The binder covers a patch of strands, loops and helix edges on a pyridoxamine 5'-phosphate oxidase family protein from Aeromicrobium, a surface that mixes nonpolar side chains with charged ones.

Target sequence: MSQTGPTVLDHDEALALLGAGVVGRIAFVDHDGTLQLVPVNYRELDGDVFWLTAAGGILARSADADQVAFQVDHHDDTFQSGWSILLRGRAEVVHDEGLAATLADRGLRPWAPGERTTLVRLRAAAMTGRRVRLAPA

Starting binder, a 64-residue miniprotein: SLSKKEQKALAIFKKDEEFADALREVGRAQGASEEEIEKYIEEQFEFQFKKNPEVRKKYLKLAS

Here is the predicted structure of the unmutated complex.
Amino acid sequence: MSQTGPTVLDHDEALALLGAGVVGRIAFVDHDGTLQLVPVNYRELDGDVFWLTAAGGILARSADADQVAFQVDHHDDTFQSGWSILLRGRAEVVHDEGLAATLADRGLRPWAPGERTTLVRLRAAAMTGRRVRLAPA
Amino acid sequence: SLSKKEQKALAIFKKDEEFADALREVGRAQGASEEEIEKYIEEQFEFQFKKNPEVRKKYLKLAS
């Protein structure tokens, strides 16, 4: 495909950008066939993406899906360029106090104490990253 | 604790409305109260300033 904008981010660059972000979106097909697209506050650790949620809530149901997509992006202040990262993989509920503590130290905390404390991991099977340049008008 | 220059730098960073608005969108979608959201945003600014050297470098320069 011919265009002047996107280049592929190398793996280390994409990981660094993913690791600096705090807000993204997940998408999955819910148990009733609904395509869900839900914003999420997240943290990256070792190439995987993590979020906290209510047990049994929409974000927790992602663990039942065959595949989950996750996306994060950023636009340049001048709107001349940006980047986008897309992950695909499977989500799982995690029961590991040490991992939860590590992520909390990185800022992955619930919105309020004692609520939405279920930890979900997206095990990334694929990651693609693009840098996009806006073409002149 | 933070130096006076660091406190000024953090105050400048806390004016980043794009960062704050992104978190507001998520918190509202997840049913958090406005009070919980604003407290969370303050904590997230502090985490980012303390843990992200590029944020610290940028905003210390702006505070000089």

Structures and effects on binding alike are computational judgments from predicted models of the complex, not measurements. Every mutation is in the binder, and each mutant is built on and compared with the current lead, initially the starting design.

Q: What happens with Ala22 to Val and Gln44 to Asp?

A: The modelled interaction gets much weaker. Position 22 still rests against target Val23. In helix 3, Gln44 hydrogen-bonded to target Arg43 and the Gly107 backbone, whereas Asp forms salt bridges with Arg43 and Arg109. Binder Tyr40 also loses its bond to the Arg109 backbone. Either mutation could be responsible.

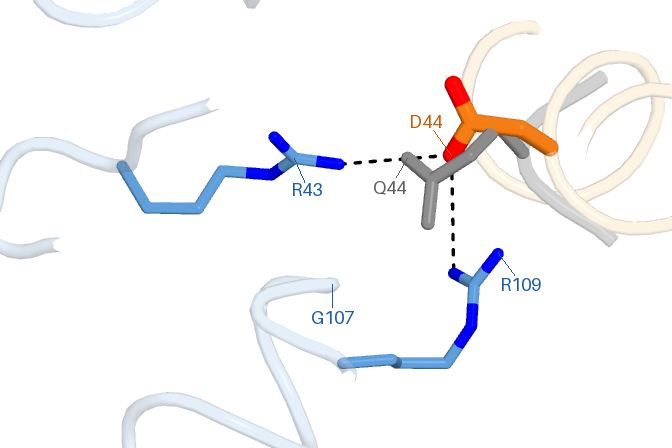
Gln44 to Asp near target Arg43, Gly107 and Arg109, with the old side chain gray, the new one orange and target residues blue. Each close-up shows one of several predicted models, with close polar atoms joined by dashes; a bond that most other predictions lack is treated as absent in the text.

Q: What does Gly27 to Val do?

A: It makes the modelled interaction much weaker. This helix 2 glycine only grazed target Trp111. Valine presses against the ring, while binder Leu23 and Val26 lose contact with it, suggesting that the added bulk disturbs the neighbors' fit.

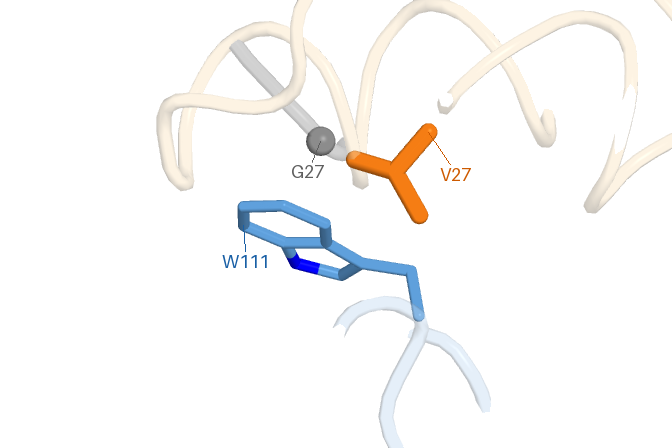
Gly27 to Val beside target Trp111.

Q: How does Phe47 to Tyr with Gln48 to Asn fare?

A: The modelled interaction weakens. Phe47, in helix 3, lay against target Gly107 and Arg109. Tyrosine trades Arg109 for Arg43 and Arg106, hydrogen-bonding to the latter's backbone. Position 48 stays peripheral. The ring's changed packing may matter, but neither mutation is isolated.

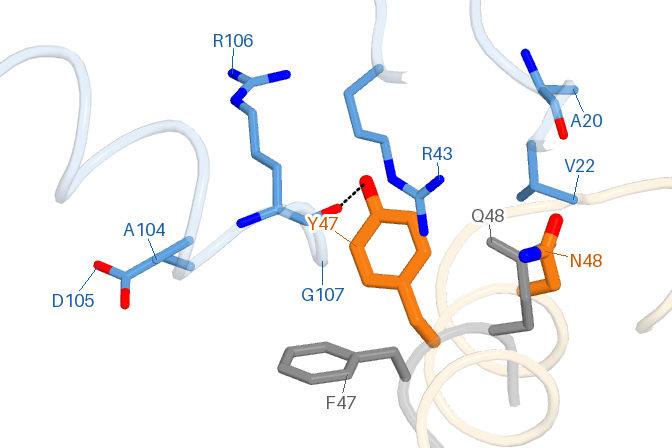
Phe47 to Tyr and Gln48 to Asn near target Val22, Arg43, Arg106 and Gly107.

Q: What about Glu36 to Arg with Phe47 to Glu?

A: The modelled interaction gets weaker. Arg36 keeps its contact with target Ala112 and removes a like-charge pairing with Glu115. Glu47 exchanges the ring's packing for a salt bridge to target Arg109, and binder Gln30 and Gly31 lose backbone bonds to Arg116. Charge pairing may be a poor substitute for nonpolar contact here.

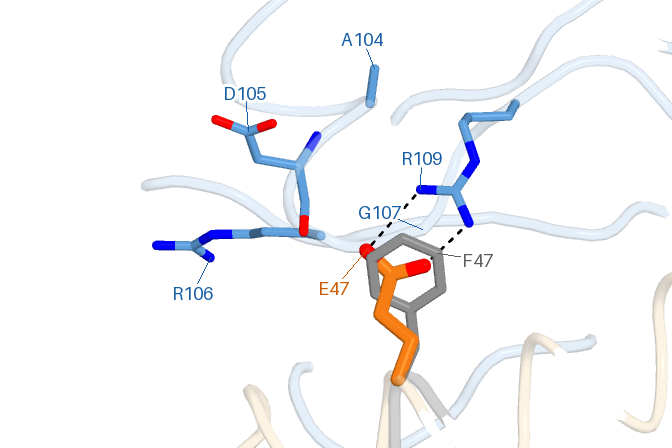
Phe47 to Glu near target Gly107 and Arg109.

Q: What follows from Gln44 to Asn?

A: A weaker modelled interaction. Asparagine keeps the amide but is one carbon shorter, and the hydrogen bonds to target Arg43 and Gly107 disappear. Reach probably matters here.

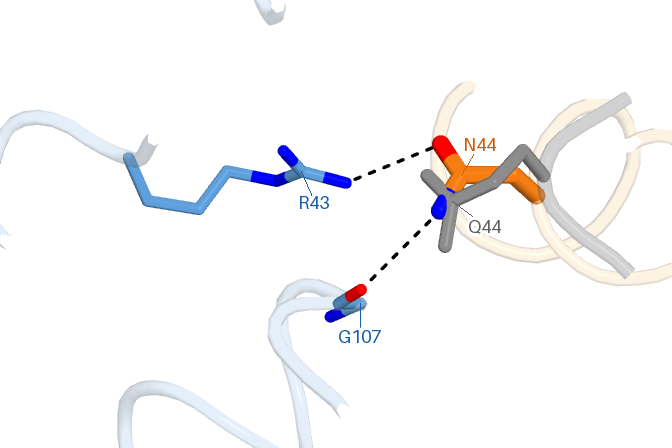
Gln44 to Asn near target Arg43 and Gly107.

Q: How does Gln30 to Ala with Gly31 to Phe turn out?

A: The modelled interaction becomes far weaker, and the binder can no longer be placed reliably. Gln30, ending helix 2, had touched target Leu59 and hydrogen-bonded to Trp111, and both residues made backbone bonds to Arg116. Losing the amide or the flexible loop glycine could explain this.

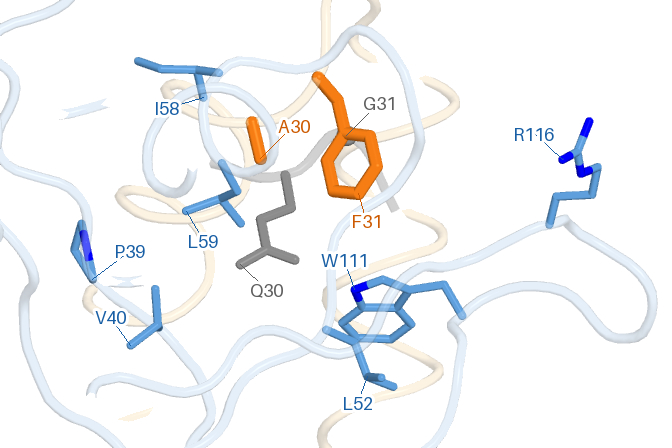
Gln30 to Ala and Gly31 to Phe, with target Leu59, Trp111 and Arg116.

Q: What is the effect of Ala63 to Leu?

A: The modelled interaction stays about the same, and the lead is unchanged. Neither side chain at this helix 4 position makes lasting contact with the target.

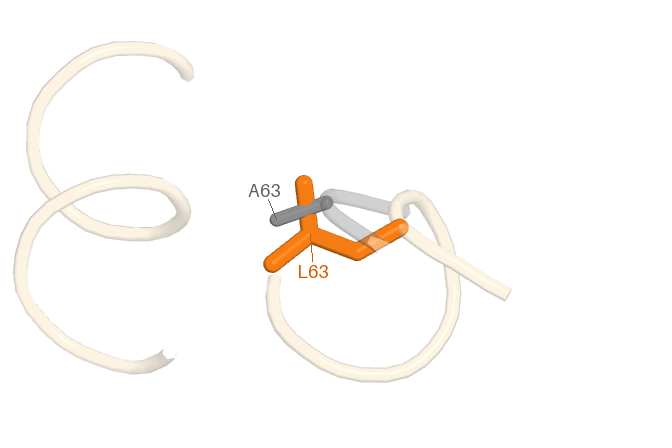
Ala63 to Leu, with no target residue close enough to draw.

Q: What does Glu54 to Tyr do?

A: The modelled interaction gets stronger, and this mutant becomes the current lead. The helix 4 glutamate had no stable partner, but tyrosine lies against target Leu17 and Ala20. Binder Asn52 and Tyr40 gain bonds to the backbones of target Ala20 and Gly107, respectively, while the Arg116 bonds go. The gain may reflect both the ring's packing and these adjustments.

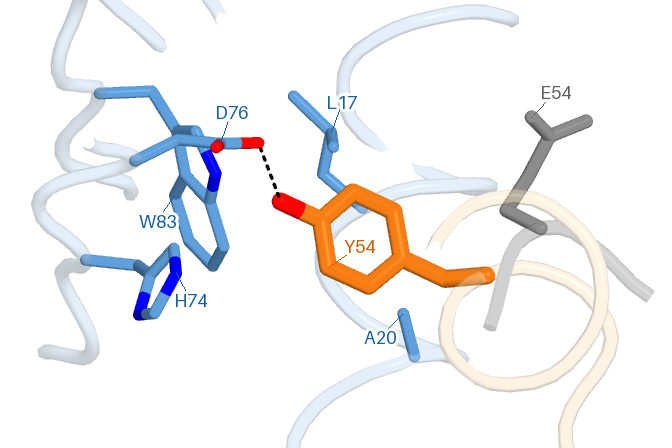
Glu54 to Tyr near target Leu17 and Ala20, with the old binder overlaid on the new pose.

Q: How does Glu18 to Lys with Val26 to Ala fare?

A: The modelled interaction strengthens, and both helix 2 mutations join the current lead. Glu18 merely brushed target His74, whereas lysine bonds to the His75 backbone and pairs with Asp77. Ala26 gives up target Val23 and Asn41 but keeps Pro39, Val40 and Trp111, and binder Gln30 gains a bond to Asn41. Complementary charge, a closer fit or both may help.

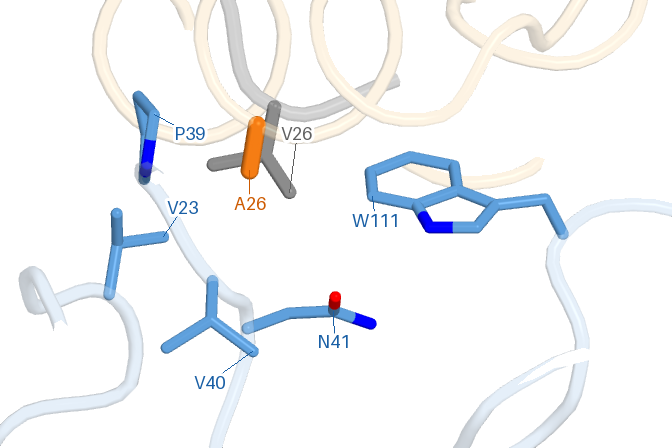
Val26 to Ala among target Val23, Pro39, Val40, Asn41 and Trp111.

Q: What happens with Ala26 to Phe and Tyr40 to Thr?

A: The modelled interaction gets much weaker, leaving no dependable binding arrangement. Phenylalanine may overfill alanine's space beside target Trp111. In helix 3, threonine is probably too short to replace Tyr40, which covered target Pro110 and Trp111 and hydrogen-bonded to Asn41 and the Gly107 and Arg109 backbones.

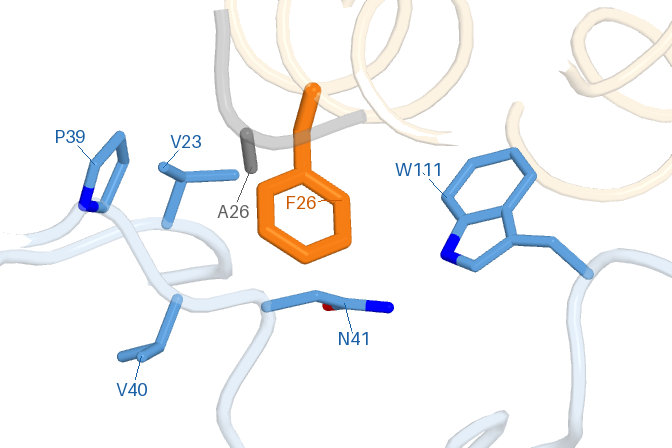
Ala26 to Phe, with target Pro39, Val40 and Trp111.

Q: What about Ala26 to Asp?

A: The result is a much weaker modelled interaction. Aspartate bonds to the target's Asn41 backbone and still touches Trp111, but leaves Pro39 and Val40, and binder Lys18 loses both partners. A charge in this largely nonpolar site probably costs more than one hydrogen bond repays.

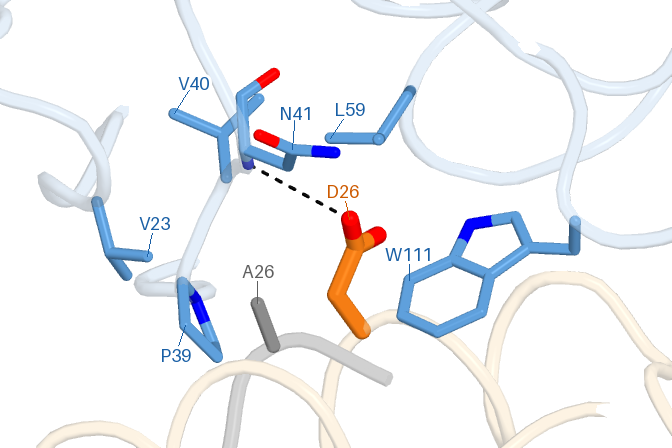
Ala26 to Asp near target Pro39, Val40, Asn41 and Trp111.

Q: How does Tyr40 to Val with Gln48 to Tyr turn out?

A: The modelled interaction is weaker. Binder Val40 retains only the contact with target Trp111. Gln48, which in the current lead touches target Val22 and bonds to the Arg106 backbone, gives way to a tyrosine that bonds to Arg43 and the Gly21 backbone. Losing Tyr40's network is a plausible cause, though unconfirmed.

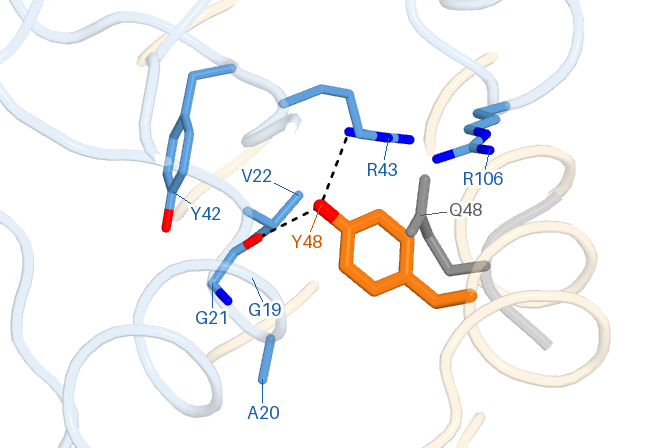
Gln48 to Tyr near target Gly21, Val22, Arg43 and Arg106.

Q: What comes of Ala29 to Arg with Ile37 to Val?

A: They weaken the modelled interaction. Arg29, in helix 2, keeps alanine's contact with target Pro39 and adds bonds to Gln36 and the Leu37 backbone. Val37, in helix 3, still meets target Trp111. Binder Lys18 and Gln48 each lose a backbone partner, but the contacts offer no clear explanation.

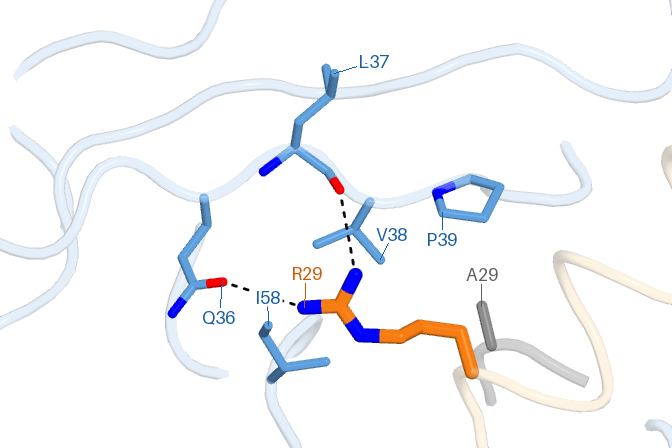
Ala29 to Arg near target Gln36, Leu37, Val38 and Pro39.

Q: What does Gln30 to Met do?

A: The modelled interaction gets weaker. Methionine preserves packing against target Leu59 and Trp111 but cannot reproduce glutamine's hydrogen bonds to Asn41, Trp111 and the Pro39 backbone. This position appears to need a polar tip.

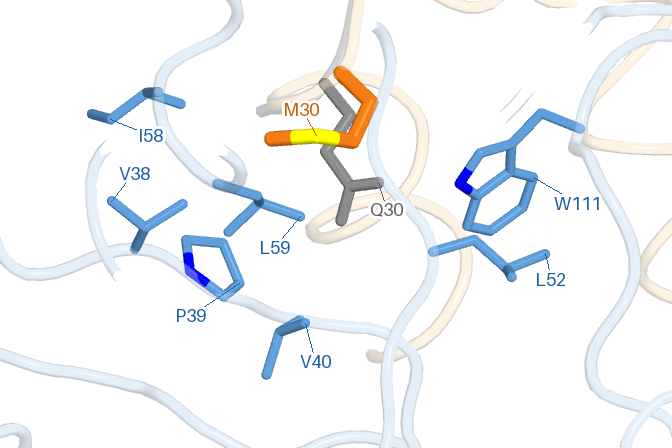
Gln30 to Met near target Pro39, Leu59 and Trp111.

Q: How does Gln44 to Glu with Tyr54 to His fare?

A: The modelled interaction is essentially unchanged, so the current lead stays. Glu44 swaps a bond to the target's Gly107 backbone for salt bridges with Arg43 and Arg109, while His54 loses contact with Ala20. The effects may cancel, or both may be small.

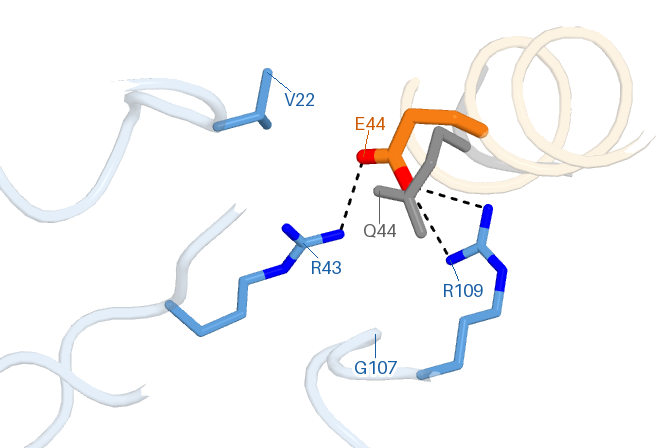
Gln44 to Glu near target Arg43, Gly107 and Arg109.

Q: What about Glu36 to Lys with Tyr54 to Phe?

A: The modelled interaction weakens. Lys36 still touches target Ala112, and Phe54 keeps Ala20 while adding Ala16. The contacts do not reveal whether the charge reversal or the missing hydroxyl is to blame.

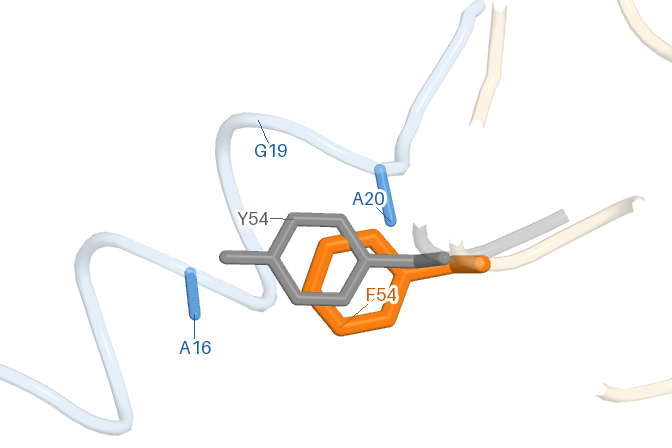
Tyr54 to Phe near target Ala16, Gly19 and Ala20.

Q: What happens with Ala22 to Lys and Phe47 to Ile?

A: The modelled interaction gets stronger, and this mutant becomes the current lead. Lys22 maintains contact with target Val23 and extends to hydrogen-bond with the Asp73 backbone. Ile47 keeps target Gly107 and Arg109 and trades Asp105 for Arg106, suggesting that a ring is unnecessary. Binder Tyr40 gains packing against Arg109, while Gln30 loses its Asn41 bond. Either mutation could supply the gain.

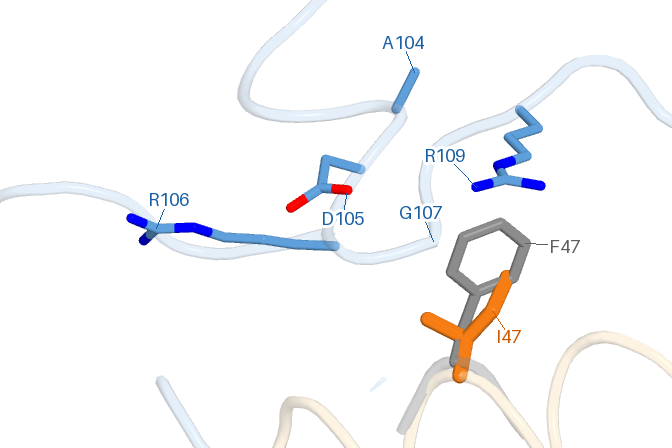
Phe47 to Ile near target Asp105, Arg106, Gly107 and Arg109.

This mutant is the best overall, with a confidently modelled interface and a much stronger predicted interaction than the start. It carries Glu18 to Lys, Ala22 to Lys, Val26 to Ala, Phe47 to Ile and Glu54 to Tyr.

Final binder: SLSKKEQKALAIFKKDEKFADKLREAGRAQGASEEEIEKYIEEQFEIQFKKNPYVRKKYLKLAS

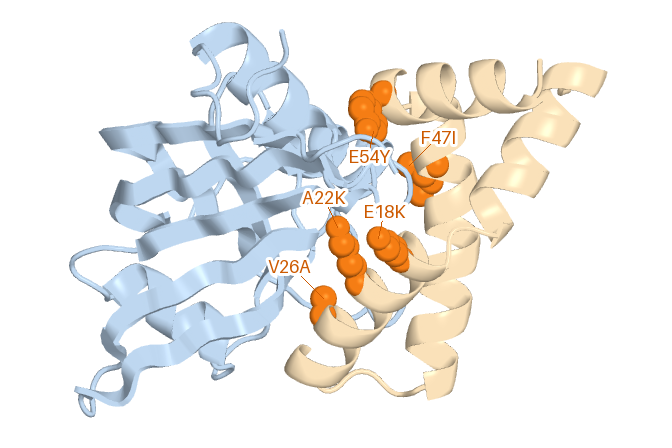
The final complex, with the target pale blue, the binder pale orange and side chains differing from the start as orange spheres.

The predictions favor a binder that surrounds target Trp111 with nonpolar contacts from Leu23, Ala26, Ala32 and Ile37, with a small, uncharged residue at 26 and glycine at 27. Binder Gln30 and Tyr40 combine packing with hydrogen bonds in this core, and position 44 suits a polar side chain of glutamine's length. At the edges, the models favor tyrosine at 54 against target Ala20. They also favor lysines at 18 and 22, facing target Asp77 and the Asp73 backbone, and nonpolar isoleucine at 47 against target Arg106 to Arg109, although these three arrived only in paired mutations.

The predictions argue against bulk at 27, negative charge at 26, losing the amide at 30 and shortening 44. Less directly, they discourage a large ring at 26 or a small residue at 40. New salt bridges to the target's arginines do not by themselves ensure stronger predicted binding.